The target is a DUF4376 domain-containing protein from Burkholderiales.

Target sequence: MYRLTEAGDAVVRLADGARIPLPPTEREGFRYQRWLDEGNAPGLAPVPTREQAIAAAWDSIKAERDRRTLQGGYQAGGKWFHSDTFSRTQQIGLLLLGANVPPGTQWKTMDGSFITMTQTMAGQIFSAAAASDIAIFTVAETHRAAMVASEDPAAYDFTSGWPVVFGEEA

Starting minibinder sequence: QESLEERVRRIYNGLSPEEQRVLRSWLRAYAREFGDVSGFGFDDDDDDDEEELIYFMTQIARKLLRQ

Computed backbone of the complex, before any changes:
Amino acid sequence: MYRLTEAGDAVVRLADGARIPLPPTEREGFRYQRWLDEGNAPGLAPVPTREQAIAAAWDSIKAERDRRTLQGGYQAGGKWFHSDTFSRTQQIGLLLLGANVPPGTQWKTMDGSFITMTQTMAGQIFSAAAASDIAIFTVAETHRAAMVASEDPAAYDFTSGWPVVFGEEA
Amino acid sequence: QESLEERVRRIYNGLSPEEQRVLRSWLRAYAREFGDVSGFGFDDDDDDDEEELIYFMTQIARKLLRQ
């Protein structure tokens, strides 16, 4: 009446889906132990279908894509710019201010240096950021297609082919 | 003479279609992470949501001008 979870740290009672942690420490866990003592054994963890394996592998590829996008920075004009969500919002604001960007506005780059921000530079930086995102997302989709076509999606290796991030190359 | 909304619209419409998609993606990530923007739902249909997008971007620009 029970099956193991994939991690092996619990059993699921099949009648109602209740998760019972191992080793058993509560009333429902003692019921499970009694059931074992009666000579029963839990069912094995389900083997993922190919579709489930593809979905999990795609989730892993997306996580790497998002990590590189939001933590890796991007290059424009020989400088690296922060790519986290807050920094991106500030870059959008600079783009949208246009001619109202205050003269002499200083912007800190990832190596700690400052640039003087202008309307033209704000546009150029956004265009570079967009190109960087497109390149990273294109690599992710390339990995997805190769993973889906592979013999074993769960074992597909997606660690190569990405654009460099800040600190990876001089 | 140009209102902030008119400027935001002009700048957005001057972006390439790919740049517009990237901008929408960034704004969705912002709304999701910070959760403080007027309940706008961005979906996959860019053309149907343009007026909401312009309004949202105008609010962002207005907030940054106050800083």
């Amino acid at each position: 009446m029970y099956r193991l979870t994939e991690a092996g740290d619990a059993v699921v009672r099949l009648a109602d889906g209740a998760r019972i942690p191992l080793p058993p420490t509560e009333r429902e866990g003692f019921r499970y132990q009694r059931w074992l003592d009666e000579g029963n054994a839990p069912g094995l963890a389900p083997v993922p279908t190919r579709e489930q394996a593809i979905a999990a592998a795609w989730d892993s590829i997306k996580a790497e894509r998002d990590r590189r996008t939001l933590q890796g920075g991007y290059q424009a004009g020989g400088k690296w710019f922060h790519s986290d969500t807050f920094s991106r919002t500030q870059q959008i604001g600079l783009l949208l201010l246009g001619a109202n960007v205050p003269p002499g506005t200083q912007w800190k780059t990832m190596d700690g240096s400052f640039i003087t921000m202008t309307q033209t530079m704000a546009g150029q930086i956004f265009s570079a950021a967009a190109a960087s995102d497109i390149a990273i997302f294109t690599v992710a989709e390339t990995h997805r297609a190769a993973m889906v076509a592979s013999e074993d999606p769960a074992a597909y290796d997606f660690t190569s082919g990405w654009p460099v991030v800040f600190g990876e190359e001089a | 003479q140009e209102s902030l909304e008119e400027r935001v619209r002009r700048i957005y419409n001057g972006l390439s279609p790919e740049e517009q998609r990237v901008l929408r993606s960034w704004l969705r990530a912002y709304a999701r992470e910070f959760g403080d923007v007027s309940g706008f739902g961005f979906d996959d249909d860019d053309d149907d949501d343009e007026e909401e997008l312009i309004y949202f971007m105008t609010q962002i620009a207005r907030k940054l001008l106050r800083q």

All structures and binding outcomes here are computed predictions, not measurements.

## Position 25: arginine

The binder's Ser25, in helix 2, has no steady contact with the target. Does Ser25→Arg cost us any binding?

No, predicted binding improves, and this variant becomes the baseline. Arg25 forms a salt bridge with target Asp133 and lies against Phe137, probably because it has the reach and positive charge that serine lacks.

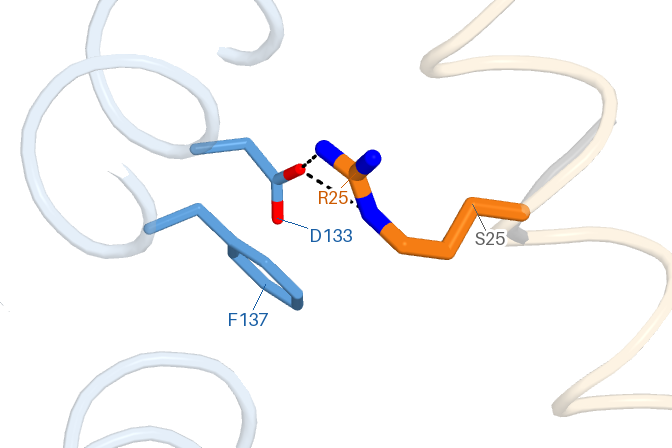
Ser25→Arg beside target Asp133 and Phe137, with the old side chain gray, the new one orange and target residues blue. In every panel, a dashed line is a polar contact in that particular model; only those that persist from model to model count as bonds in the text.

## Position 57: leucine

Met57, in helix 3, rests against target Leu96. True or false: Met57→Leu weakens binding?

True, the prediction is weaker, so methionine stays. Leucine still touches Leu96, so the contacts do not explain the loss, though flexible, unbranched methionine may fit more comfortably.

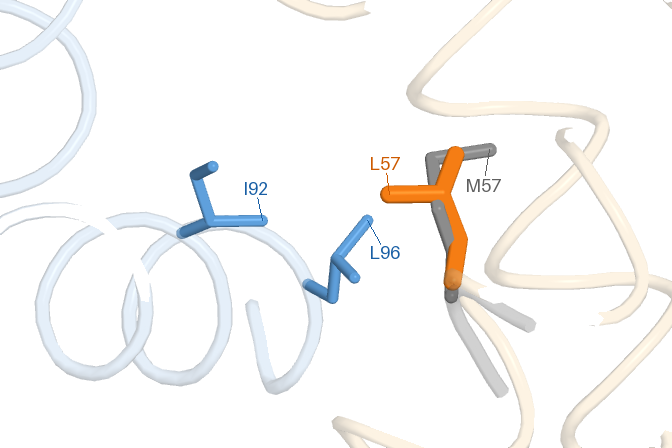
Met57→Leu with target Ile92 and Leu96.

## Position 11: leucine

Ile11, in helix 1, meets target Leu95 and Leu96. Does the Ile11→Leu variant bind more or less tightly than the baseline?

Less tightly, by prediction. Leucine keeps both partners, and binder Arg7 and Leu64 gain contacts. However, the Arg25 salt bridge disappears, as do the contacts of Leu23 with target Phe126 and Met57 with target Leu96. Moving a branch point seems to shift the wider interface.

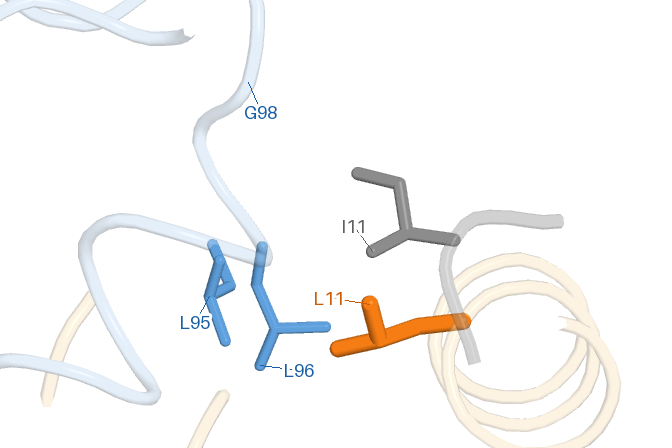
Ile11→Leu with target Leu95, Leu96 and Gly98.

## Position 60: glutamate

Ile60, in helix 3, lies against target Thr89. Does Ile60→Glu gain or lose affinity?

It loses a great deal of predicted affinity. Glutamate still reaches Thr89, but binder Glu19, Val22 and Arg25 lose interactions with target Ser127, Ile134 and Asp133, respectively. Burying a charge without a partner is a likely cause.

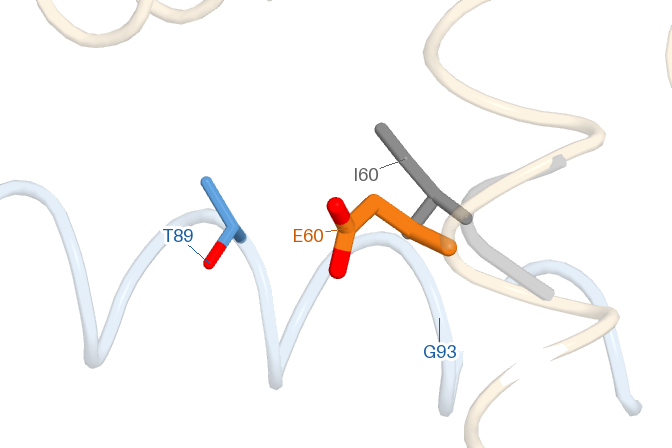
Ile60→Glu with target Thr89 and Gly93.

## Position 30: phenylalanine

Tyr30, in helix 2, covers target Thr85 and Thr89. Does Tyr30→Phe help or hurt?

It hurts predicted binding. The ring still meets both threonines, leaving no clear explanation. Tyrosine's hydroxyl may simply suit these partly polar surroundings.

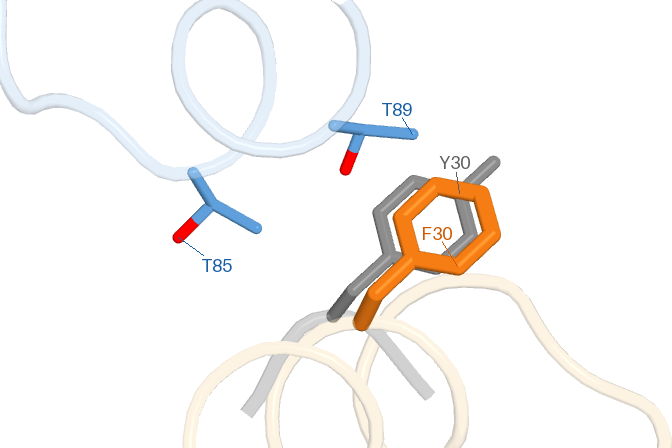
Tyr30→Phe with target Thr85 and Thr89.

## Position 19: arginine

Glu19, in helix 2, touches target Phe126 and hydrogen-bonds to Ser127. Is there a price for Glu19→Arg?

Yes, computed binding falls. Arginine keeps both interactions and also lies along target Ser127 and Ala130. Added contact evidently need not help, and the longer, oppositely charged side chain may be a poorer match.

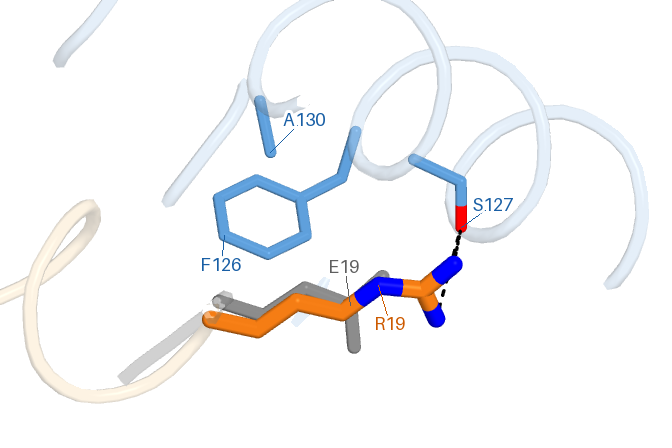
Glu19→Arg with target Phe126, Ser127 and Ala130.

## Position 29: valine

Ala29, in helix 2, only grazes target Thr85. True or false: Ala29→Val costs some binding?

True, predicted binding drops. Valine makes fuller contact with Thr85, but binder Leu27 loses touch with target Ile92. The bulkier residue, also less suited to helices, may nudge helix 2 out of place.

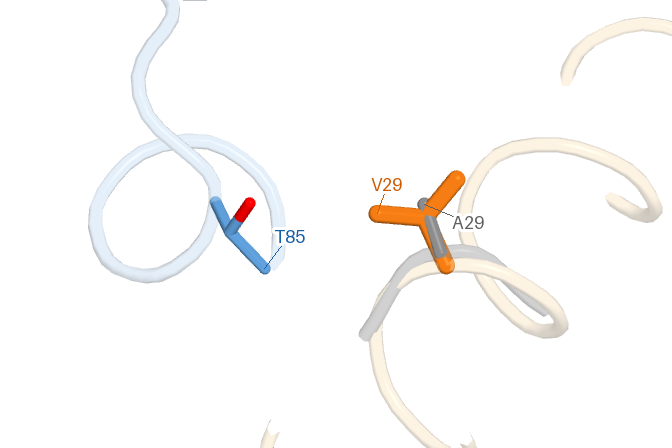
Ala29→Val with target Thr85.

## Position 25: isoleucine

Arg25 pairs with target Asp133 and leans on Phe137. Would the Arg25→Ile variant hold the target more or less tightly?

Far less tightly in the prediction, which gives no reliable bound arrangement and so no contacts to interpret. Isoleucine cannot form the salt bridge, but neither could the original serine, so its branched, nonpolar bulk may be an additional problem.

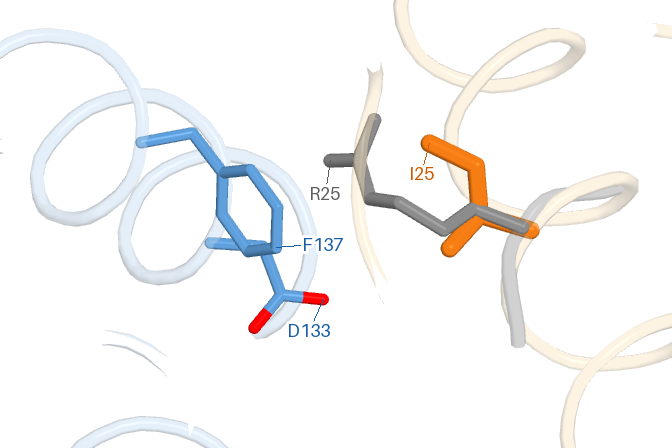
Arg25→Ile with target Asp133 and Phe137.

## Position 19: isoleucine

Glu19 sits against target Phe126 and bonds to Ser127. Does affinity rise or fall with Glu19→Ile?

Predicted affinity falls sharply, and the binder's placement becomes uncertain. Since arginine was less damaging, this position may prefer a flexible, polar side chain to a stiff, hydrophobic one.

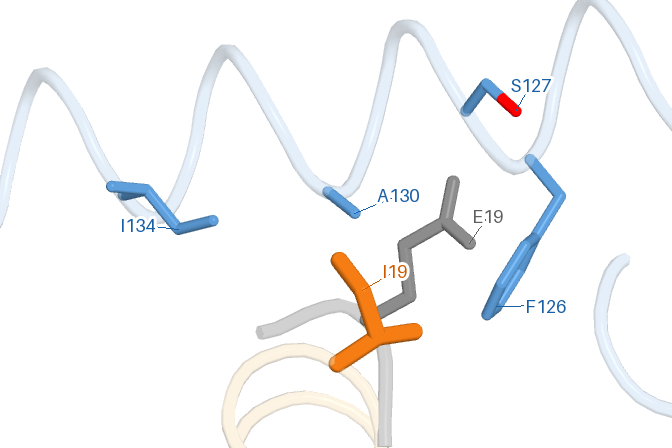
Glu19→Ile with target Phe126, Ser127, Ala130 and Ile134.

## Position 18: tyrosine

Glu18, in helix 2, touches target Ile134. Is Glu18→Tyr a help or a hindrance?

A hindrance to predicted binding. Tyrosine meets the same isoleucine and finds no new partner. The contacts do not account for the decline, though the large ring may fit awkwardly.

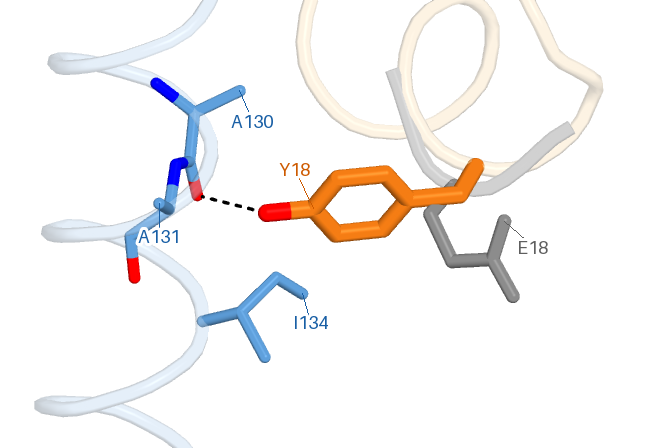
Glu18→Tyr with target Ala130, Ala131 and Ile134.

## Position 30: asparagine

Tyr30 spans target Thr85 and Thr89. Does Tyr30→Asn cost us anything?

Yes, modelled binding weakens. Asparagine hydrogen-bonds to Thr89 but no longer reaches Thr85, while binder Phe34 and Ile60 lose their contacts with those threonines. Taken with the phenylalanine variant, this suggests that both ring and hydroxyl are useful.

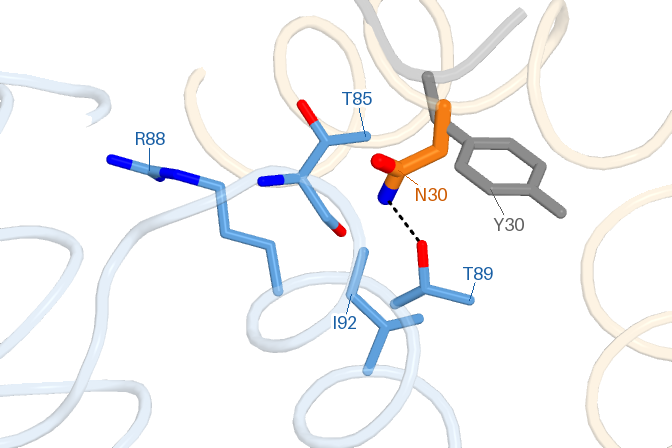
Tyr30→Asn with target Thr85, Arg88, Thr89 and Ile92.

## Position 7: glutamine

Arg7, in helix 1, hydrogen-bonds to target Asn100 and the backbone of Leu97. True or false: Arg7→Gln sacrifices binding?

False. Predicted binding improves greatly, and this variant becomes the baseline. Glutamine keeps those bonds and adds one to the backbone of target Leu96. That bond need not be the cause: removing a long, charged side chain from beside the target's leucines may matter more.

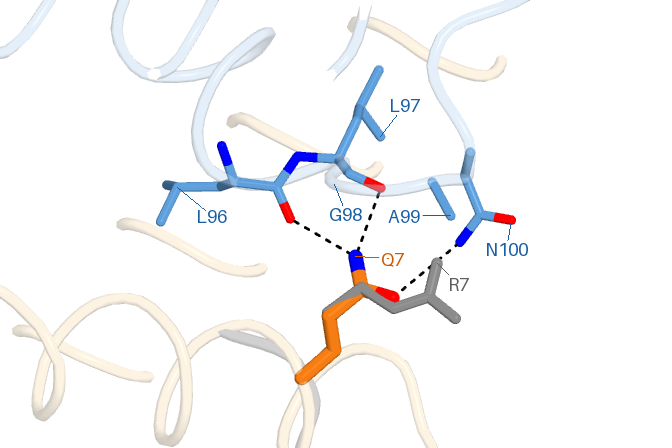
Arg7→Gln with target Leu96, Leu97, Gly98, Ala99 and Asn100.

## Position 26: isoleucine

Trp26, in helix 2, contacts target Arg88, Ile92, Phe126 and Ala129, and hydrogen-bonds to Asp133. Will the Trp26→Ile variant bind more or less tightly?

More tightly, by prediction, making it the new baseline. Isoleucine retains only Arg88 and Ile92. Binder Leu15 loses target Leu95, and Glu19 and Glu33 lose their hydrogen bonds to target Ser127 and Thr85. Meanwhile, binder Leu27 gains target Thr89 and Tyr30 gains target Phe86. The smaller residue may let helix 2 settle better against the target.

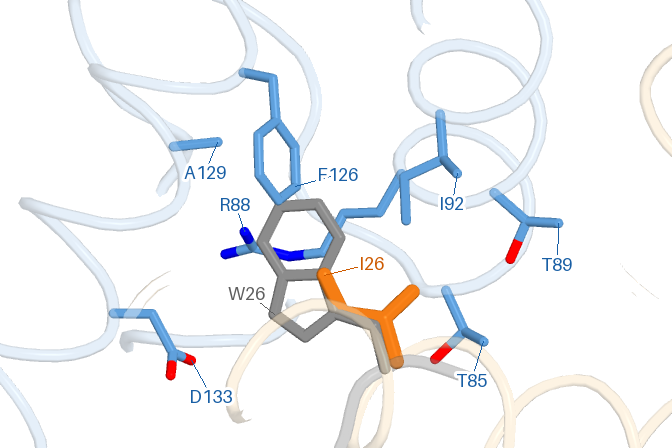
Trp26→Ile with target Thr85, Arg88, Thr89, Ile92, Phe126, Ala129 and Asp133.

## Position 18: leucine

Glu18 still lies beside target Ile134. Does Glu18→Leu gain or lose affinity?

Neither; predicted affinity is about the same, and the baseline stands. Leucine keeps the Ile134 contact. The charge appears dispensable, and the earlier result with tyrosine may reflect size or shape.

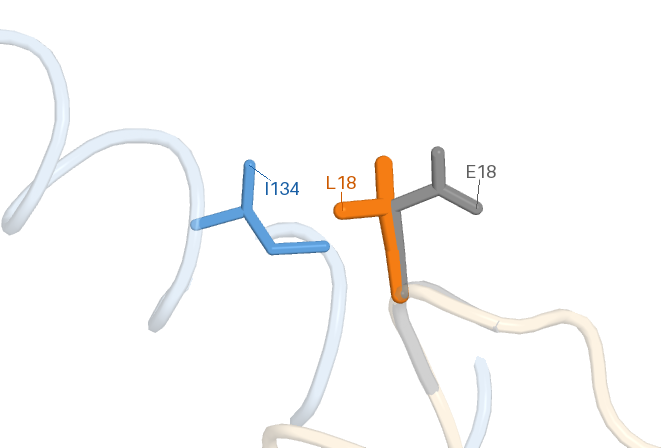
Glu18→Leu with target Ile134.

## Position 59: leucine

Gln59, in helix 3, makes no lasting contact with the target. Does Gln59→Leu help or hurt?

Neither, in the prediction, so glutamine stays. Leucine finds no steady partner either, and a hydrophobic side chain presumably offers little when it has no target surface to cover.

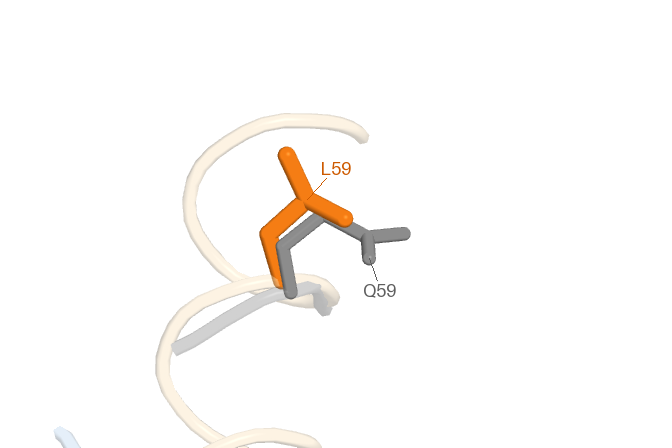
Gln59→Leu, with no target residue near enough to draw.

## Position 27: methionine

Leu27, in helix 2, nestles against target Thr89 and Ile92. Do we give up binding with Leu27→Met?

No, predicted binding holds, though the baseline is unchanged. Methionine keeps both partners, while binder Tyr30 loses target Phe86. Either hydrophobic side chain seems to fill this space adequately.

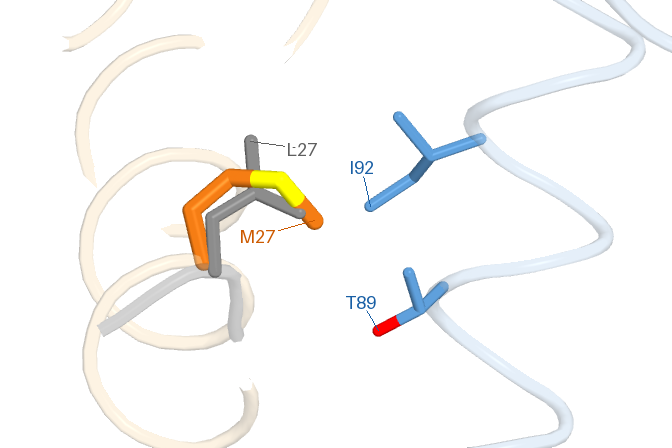
Leu27→Met with target Thr89 and Ile92.

## Position 23: valine

Leu23, in helix 2, touches target Ile92 and Phe126. True or false: Leu23→Val weakens binding?

False; computed binding is about level, and leucine stays. Valine reaches both residues, although binder Leu27 loses target Ile92. This hydrophobic patch apparently tolerates a somewhat smaller partner.

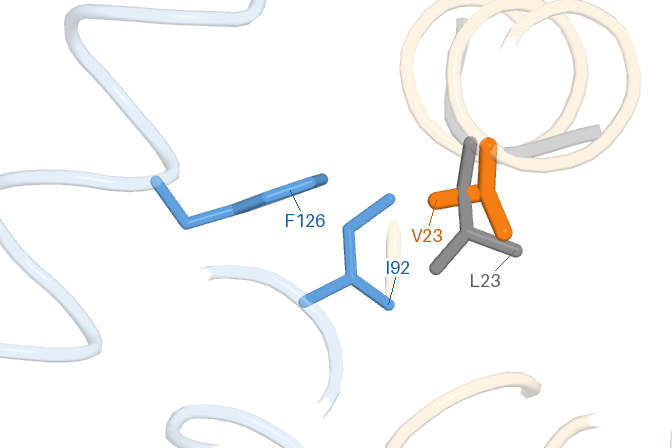
Leu23→Val with target Ile92 and Phe126.

## Position 34: tyrosine

Phe34, in helix 2, now rests on target Phe86. Does the Phe34→Tyr variant bind more or less tightly?

About equally tightly, by prediction, so it is not carried forward. Tyrosine only brushes Phe86, suggesting that close contact between these rings contributes little.

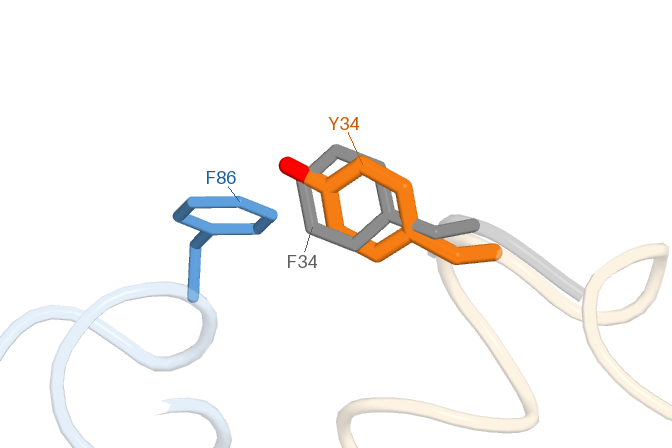
Phe34→Tyr with target Phe86.

## Position 7: glycine

Gln7 hydrogen-bonds to target Asn100 and the backbones of Leu96 and Leu97. Is affinity gained or lost with Gln7→Gly?

Neither; predicted affinity is roughly conserved, and glutamine stays. Glycine makes no steady target contact, while binder Leu15 regains target Leu95. Because the hydrogen bonds can go with so little effect, the earlier gain probably came mainly from removing arginine.

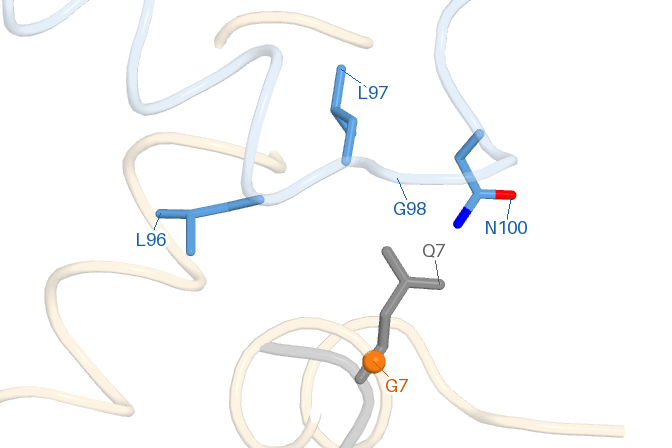
Gln7→Gly with target Leu96, Leu97, Gly98 and Asn100.

## What this target wants

The best design carries Arg7→Gln + Ser25→Arg + Trp26→Ile. It is predicted to bind far better than the starting design, and its interface is modelled with confidence.

Final sequence: QESLEEQVRRIYNGLSPEEQRVLRRILRAYAREFGDVSGFGFDDDDDDDEEELIYFMTQIARKLLRQ

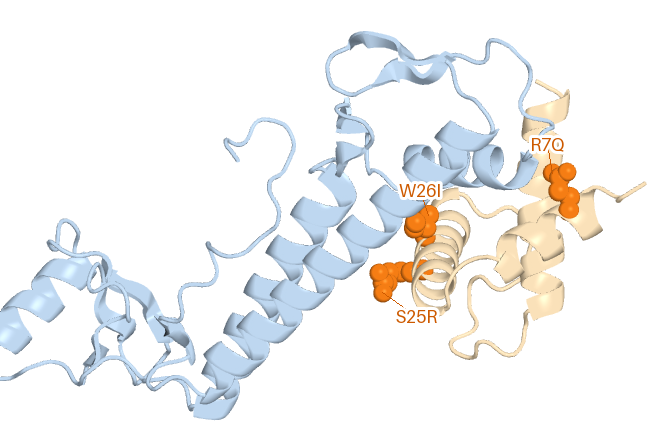
The final complex, with the target pale blue, the binder pale orange and the side chains changed by Arg7→Gln + Ser25→Arg + Trp26→Ile as orange spheres.

The predictions favor a largely hydrophobic face laid across the target's helices. Binder Val8, Ile11, Met57, Leu64 and Leu65 cover the target's leucine-rich stretch from Leu94 to Leu97. Binder Leu23, Ile26 and Leu27 gather around target Ile92, while Leu15 meets target Phe126 and Val22 meets target Ala130, Asp133 and Ile134. Shape matters: isoleucine is preferred to leucine at binder position 11 and to tryptophan at 26, and methionine to leucine at 57.

Among the binder's polar residues, the predictions favor arginine at 25 to pair with target Asp133, glutamate at 19 beside target Phe126, and tyrosine at 30 over target Thr85 and Thr89. Position 7 does well with a neutral residue, either glutamine or glycine. There is also latitude for leucine at 18 or 59, valine at 23, methionine at 27 and tyrosine at 34, each tried singly.

The predictions argue most strongly against glutamate at 60, isoleucine at 19 or 25, and arginine at 7. They also discourage tyrosine at 18 and valine at 29. Throughout, they favor side chains whose size and charge suit their surroundings over those that merely add contacts.